# Substitutions in a minibinder against a bacterial plasmid stabilization protein

The target is a bacterial plasmid stabilization protein.

Target sequence: MRRRIVFSPEAQADLLSLYDYIADQSGEARAIAYVEQIEAYCRGFVTFPKRGTRRDDIRDGLRTVGFKRRLTIAFHVEPDRVVFDRILYGGRDVERAFH

Starting binder sequence: KIKHKDTVAAPILLLGLERRLKRAGASSSQVKAVAAFARKLIETEPSQSEKKEVKKAEKKLAKALGLSPASQKLFKSFVDAYFEVFAKKQ

Modelled complex:
């Protein structure tokens, strides 16, 4: 049975803020496409979730991966699901996001 | 295969549209009506061949609601983007 993906409330708020930012900068179509591309990428984690860089120094079990050079996706893997904890755009600091 | 209505993106796109309409000055009832249209668009997943009918319904609703030019532009942009990003050629 494949793992399910879950976006935390914080990751959903991150996505909403990112949507607003991209829509303001580049229009609705690009914002919609970018959010869709992030979810499609995240859904690929159901088969091989243990990827990216381990950041146990920040939080036990935390991992990060870069996406499209400007995005850092922070997540952790549970037995039955992959939880996307934060979706951080630009140079936003992962350490500050978790404290 | 995951339907658009079952994605995480769907509620984000709807919330984003609602927030941007409110920022453009749309009333609560105007926001709810446009969001309901957008939700149905996501749930029914119309194809490129259905775009003309959807655009006609969009324009009719915008007129019936009396959307400001700014709100109408946001609504139009969302619908156009749906067909650009999600709808596949059949």
């Amino acid at each position: 049975m494949r793992r399910r993906i879950v976006f935390s409330p914080e990751a959903q708020a991150d996505l909403l803020s990112l949507y607003d930012y991209i829509a303001d900068q580049s229009g609705e179509a690009r914002a919609i496409a970018y959010v869709e591309q992030i979810e499609a990428y995240c859904r690929g984690f159901v088969t091989f979730p243990k990827r990216g860089t381990r950041r146990d120094d920040i939080r036990d079990g935390l991992r990060t991966v870069g996406f499209k050079r400007r995005l850092t996706i922070a997540f952790h893997v549970e037995p039955d699901r992959v939880v996307f904890d934060r979706i951080l755009y630009g140079g936003r600091d992962v350490e500050r996001a978790f404290h | 295969k995951i339907k658009h209505k079952d994605t995480v993106a769907a509620p984000i796109l709807l919330l984003g549209l609602e927030r941007r309409l409110k920022r453009a000055g749309a009333s609560s009832s105007q926001v709810k009506a446009v969001a309901a249209f957008a939700r149905k668009l996501i749930e029914t997943e119309p194809s490129q061949s259905e775009k003309k009918e959807v655009k006609k319904a969009e324009k009719k609703l915008a007129k019936a609601l009396g959307l400001s030019p700014a709100s109408q532009k946001l609504f139009k942009s969302f619908v156009d983007a749906y067909f650009e990003v999600f709808a596949k050629k059949q």

All structures and outcomes here are computational predictions, and none has been confirmed by experiment.

## I12R and R20N

Both substitutions lie in binder helix 1, where I12 rests against target Q12, L15 and L16, and R20 contacts target A23 and forms salt bridges with D24 and E28. The variant greatly underperforms the starting design in silico and has no reliably predicted placement. A charge beside the target's leucines is plausibly costly, although the loss of R20 could also contribute.

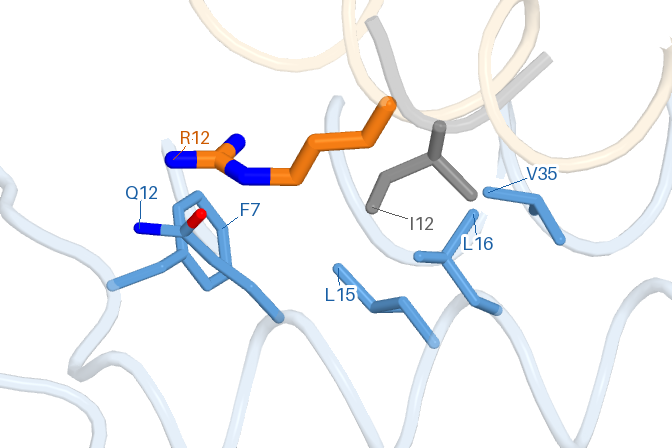
I12R near target F7, Q12, L15, L16 and V35, with the old side chain gray, the new one orange and target residues blue. Here and below, any dashes link polar atoms that lie close in one sampled model; a bond that most other predictions lack is treated as absent in the text.

## I12E and L74I

Binder I12, beside the target's leucines, becomes glutamate, while L74 in helix 4, which grazes target E28, becomes isoleucine. This pair underperforms by a wide margin, and its docking is uncertain. With either charge at position 12 accompanying a large loss, the likely problem is replacing a hydrophobic side chain with one that prefers water.

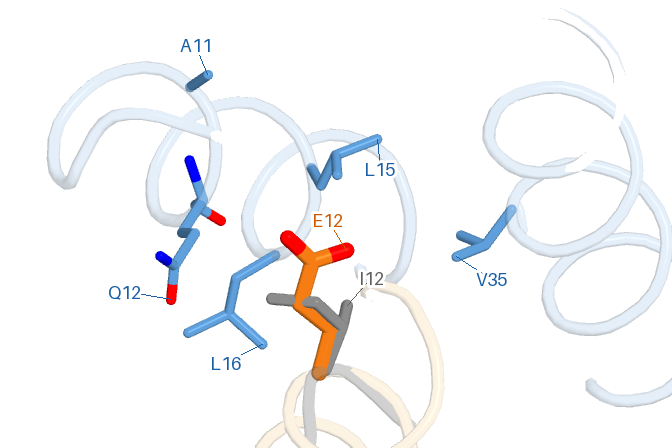
I12E, overlaid on the earlier design's pose, with target A11, Q12, L15, L16 and V35.

## I12N and S77H

Asparagine replaces binder I12 at the same leucine patch, and histidine replaces S77, which meets target E28 from helix 4. The variant falls far below the starting design, with no dependable model of the complex. A neutral polar residue thus appears unsuitable at position 12 as well, though each I12 substitution has come with a second change.

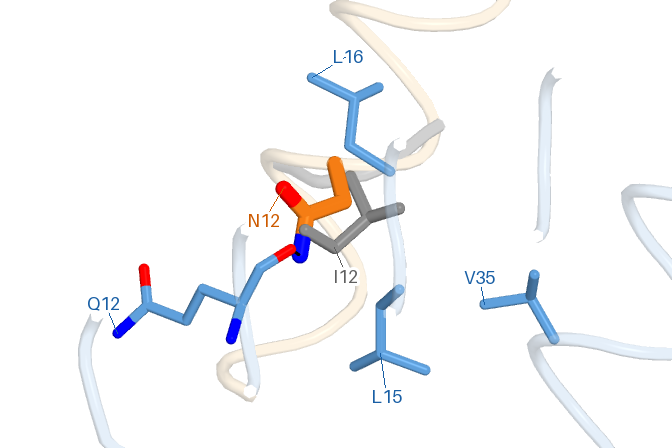
I12N with target Q12, L15, L16 and V35.

## R19K and E84Y

Binder R19 in helix 1 lies against target L16, and E84 in helix 4 only brushes target A29. The variant performs comparably to the starting design, which remains the running best. K19 exchanges the leucine contact for a salt bridge with target D20, and Y84 stays marginal. The new ion pair may simply offset the lost packing.

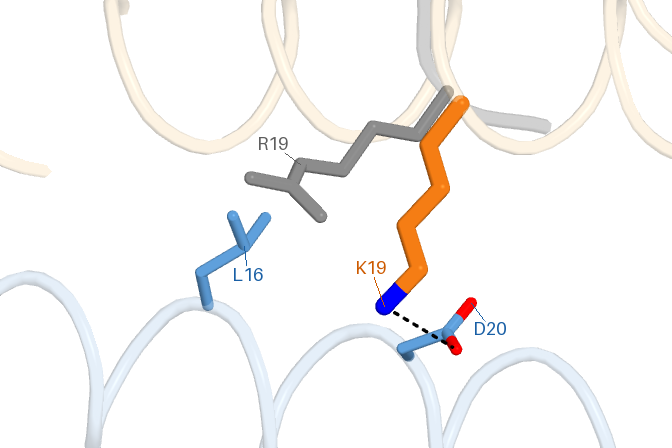
R19K with target L16 and D20.

## A81K and F86Y

In binder helix 4, A81 sits against target A29, and F86 covers target I32 and E36. In silico, the variant underperforms severely and cannot be placed with confidence. Lysine may be too large for a spot where the helices approach closely, or the tyrosine hydroxyl may be poorly accommodated; the two effects cannot be separated.

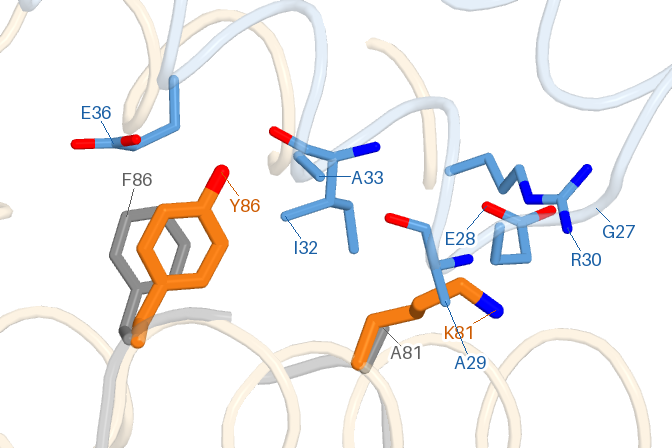
F86Y and A81K, overlaid on the earlier design's pose, with target E28, A29, I32, A33 and E36 among the residues drawn.

## I2Y and G16L

Binder I2, in the N-terminal loop, contacts target R43, while G16 in helix 1 lies just within reach of target L16, Y19 and D20. A large drop follows, and no trustworthy arrangement emerges. Because glycine has no side chain, leucine here could wedge the helices apart, although the bulkier residue at position 2 may share responsibility.

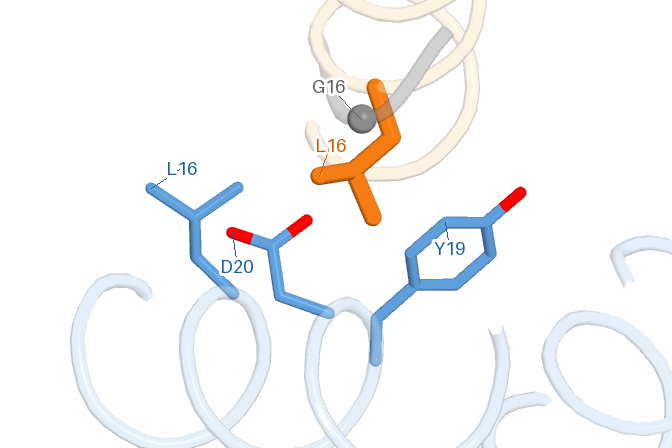
G16L with target L16, Y19 and D20.

## R20T and F78Y

Binder R20 touches target A23 and pairs with D24 and E28, and F78 in helix 4 leans on target I32. Performance is essentially unchanged, and neither substitution is kept. T20 hydrogen-bonds to target E28, Y78 largely withdraws from target I32, and binder A81 picks up that contact. Binder R23 also loses its salt bridge to target D24. These ion pairs seem dispensable, which points to I12R as the likelier cause of the first variant's decline.

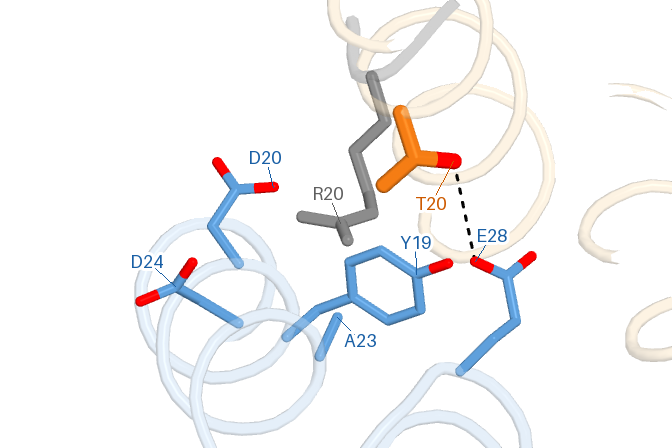
R20T with target Y19, D20, A23, D24 and E28.

## R19L and V34I

Leucine replaces binder R19, which contacts target L16, and isoleucine replaces V34, a helix 2 residue with no persistent target contact. The variant outperforms the starting design in silico and becomes the running best, carrying both substitutions forward. L19 rests against target D20, binder R20 gains a hydrogen bond to the backbone of that aspartate, and binder R23 loses its bridge to target D24. A shorter, uncharged residue may let helix 1 settle better. I34 remains off the interface but could act through the binder's fold.

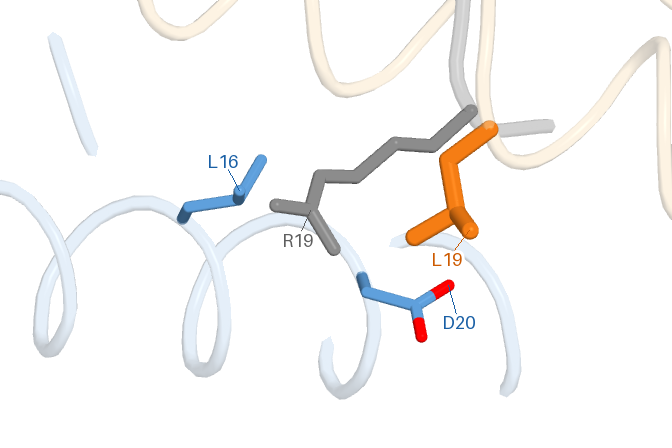
R19L with target L16 and D20.

## V8S and A81H

Binder V8, at the start of helix 1, contacts target F7 and makes a backbone hydrogen bond to E39. Binder A81 now sits against target E28 and A29. The variant underperforms the running best heavily, leaving its position on the target unresolved. Serine plausibly gives up useful hydrophobic packing, and histidine may crowd position 81, as suspected for lysine.

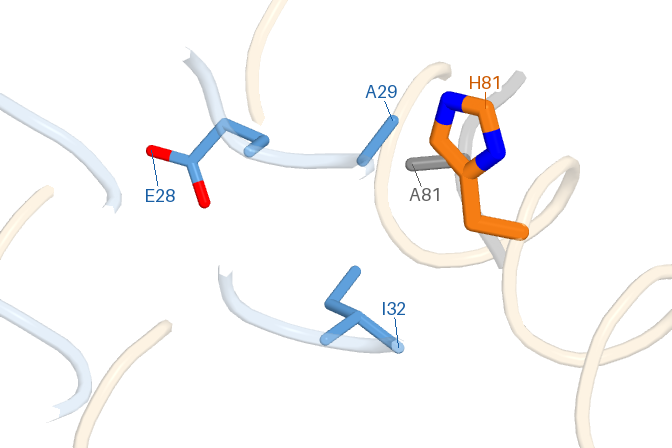
A81H with target E28, A29 and I32.

## L19N and K89R

Binder L19 contacts target D20, whereas K89 in the C-terminal loop has no stable partner on the target. The result is level with the running best, which stays in place. N19 only skims target L16, and R89 forms a salt bridge with target E36. Among other shifts, binder R23 regains target D24 while binder I12 loses target V35. Position 19 may not require a hydrophobic residue, unless R89 is masking a loss.

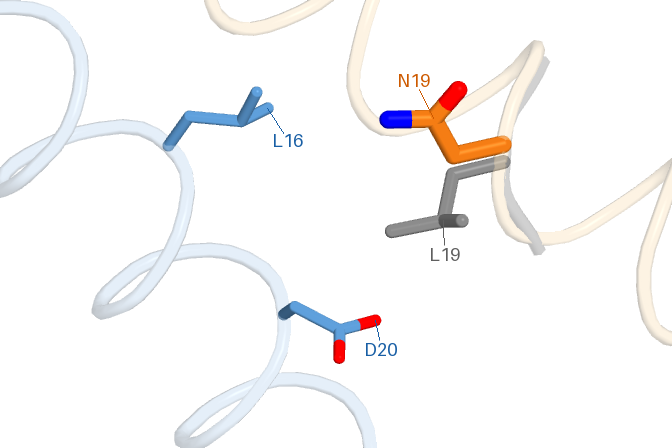
L19N with target L16 and D20.

## L13F and V85N

Binder L13 in helix 1 nestles among target Y19, I32 and V35, and V85 in helix 4 meets target I32 and A33. Together the substitutions outperform the running best in silico, and both are carried forward.

F13 contacts target Y19 and I32, while N85 keeps valine's contacts and adds a hydrogen bond to the backbone of target A29. Elsewhere, binder D6 gains a backbone hydrogen bond to target R43, binder V8 and I12 reach target L15 and Y19 respectively, and binder F78 leaves target I32. The aromatic ring may fill the hydrophobic surface better, and the amide may help position helix 4, but neither effect is isolated.

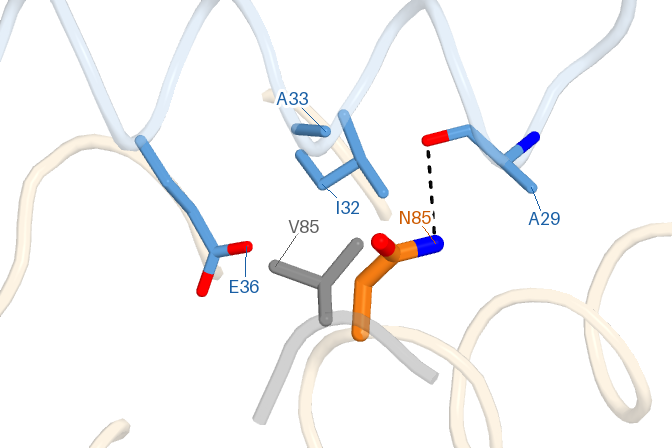
V85N with target A29, I32, A33 and E36.

## V8I and N85V

Binder V8, which contacts target F7, L15 and E39, grows to isoleucine, and N85, hydrogen-bonded to target A29, reverts to valine. The variant roughly matches the running best and is not retained. I8 additionally reaches target Q12, V85 lies against target A29, I32 and A33, and binder E84 also meets A29. The N85 hydrogen bond appears replaceable by packing.

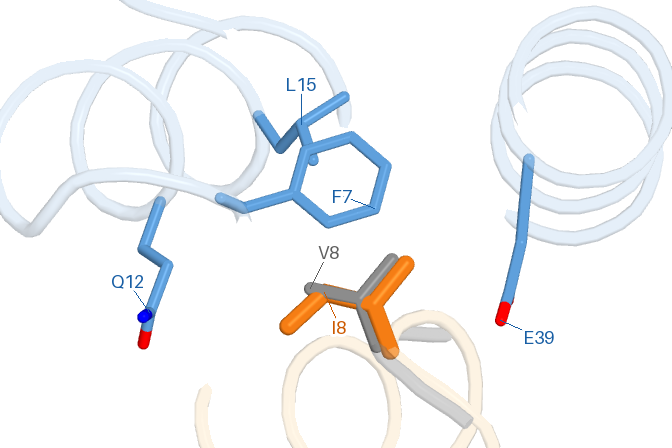
V8I with target F7, Q12, L15 and E39.

## A81V and N85R

Binder A81 touches target E28 and A29, and N85 engages target A29, I32 and A33. There is no appreciable change in silico, so the running best stands. V81 keeps alanine's partners, R85 contacts target A33 and forms a salt bridge with E36, and binder S77 switches to hydrogen bonding with target E28. Position 81 seems to have room for a compact nonpolar side chain, and the added ion pair brings no evident net benefit.

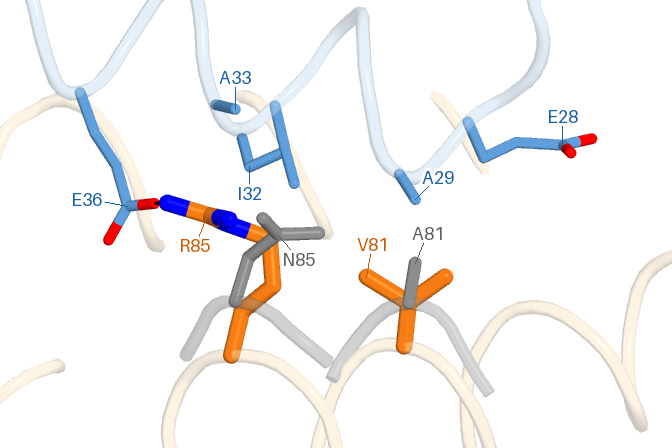
N85R and A81V with target E28, A29, I32, A33 and E36.

## N85V and F86L

This variant removes the binder N85 amide, bonded to target A29, and the F86 ring, which lies on target I32 and E36. It performs on a par with the running best and is set aside. V85 contacts target A29, I32 and A33, and L86 keeps the ring's partners, while contacts elsewhere are both gained and lost. An aromatic residue is apparently unnecessary at position 86. Another neutral reversion at 85 also hints, without proof, that F13 matters more to the earlier gain.

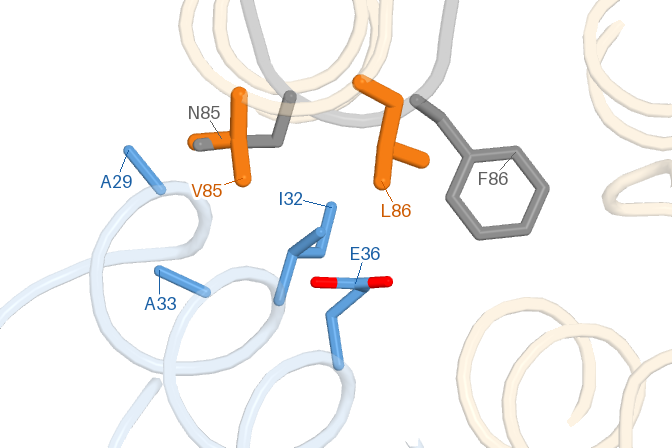
N85V and F86L with target A29, I32, A33 and E36.

## V8I and S77G

Isoleucine again replaces binder V8 beside target F7, L15 and E39, now with glycine replacing S77, which touches target E28. The outcome is about even, leaving the running best unchanged. I8 adds target Q12 and binder E84 meets target A29, while G77 scarcely reaches target E28 and binder R20 loses its bridge to that glutamate. Contacts with E28 probably contribute little, unless the added packing compensates.

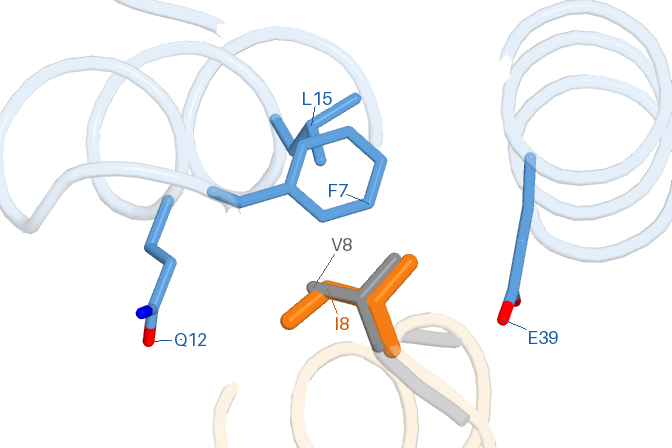
V8I beside target F7, Q12, L15 and E39.

## L19R and N85Y

Binder L19, against target D20, returns to arginine, and N85, which engages target A29, I32 and A33, becomes tyrosine. The variant underperforms the running best in silico and is dropped. R19 contacts target L16 and forms a salt bridge with D20. Y85 touches target A29 and A33 but lacks the hydrogen bond and the I32 contact, and binder S77 loses its packing against target E28. The decline fits a preference against arginine at 19, although tyrosine may also sit poorly at 85.

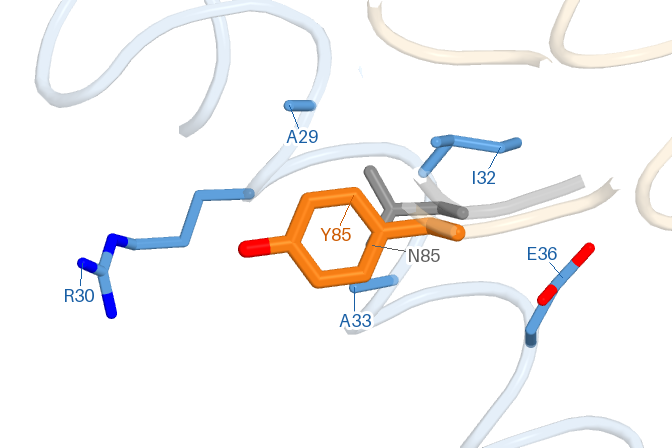
N85Y with target A29, R30, I32, A33 and E36.

## L13F, R19L, V34I and V85N together

The best design overall carries these four substitutions. It far outperforms the starting design in silico, and its interface is predicted with confidence.

Final binder sequence: KIKHKDTVAAPIFLLGLELRLKRAGASSSQVKAIAAFARKLIETEPSQSEKKEVKKAEKKLAKALGLSPASQKLFKSFVDAYFENFAKKQ

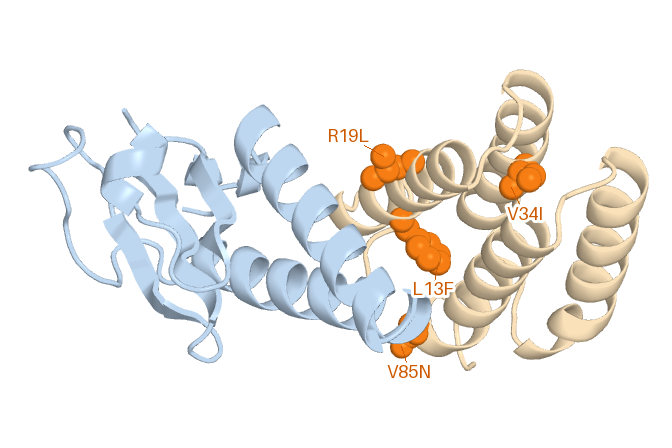
The final complex, with the target pale blue, the binder pale orange and side chains that differ from the start as orange spheres.

The predictions favor a binder that covers the target's hydrophobic surface with helices 1 and 4, supported by backbone hydrogen bonds from binder residues 6, 8 and 9 to target R43 and E39. Because substitutions come in pairs, preferences at single positions remain inferences.

On binder helix 1, they favor valine or isoleucine at 8 against target F7 and L15, isoleucine at 12 against target L15, L16, Y19 and V35, and a large hydrophobic residue, probably phenylalanine, at 13 against target Y19 and I32. Binder position 16 appears best left as glycine, and 19 suits an uncharged residue such as leucine. On helix 4, they favor alanine or valine at 81 facing target A29, and phenylalanine or leucine at 86 against target I32. Position 85 accepts asparagine, valine or arginine.

The predictions argue against polar or charged residues at binder positions 8 and 12, bulky ones at 16 and 81, and arginine at 19 combined with tyrosine at 85. Extra salt bridges to target D20 or E36 bring no clear predicted gain, so close hydrophobic fit takes priority.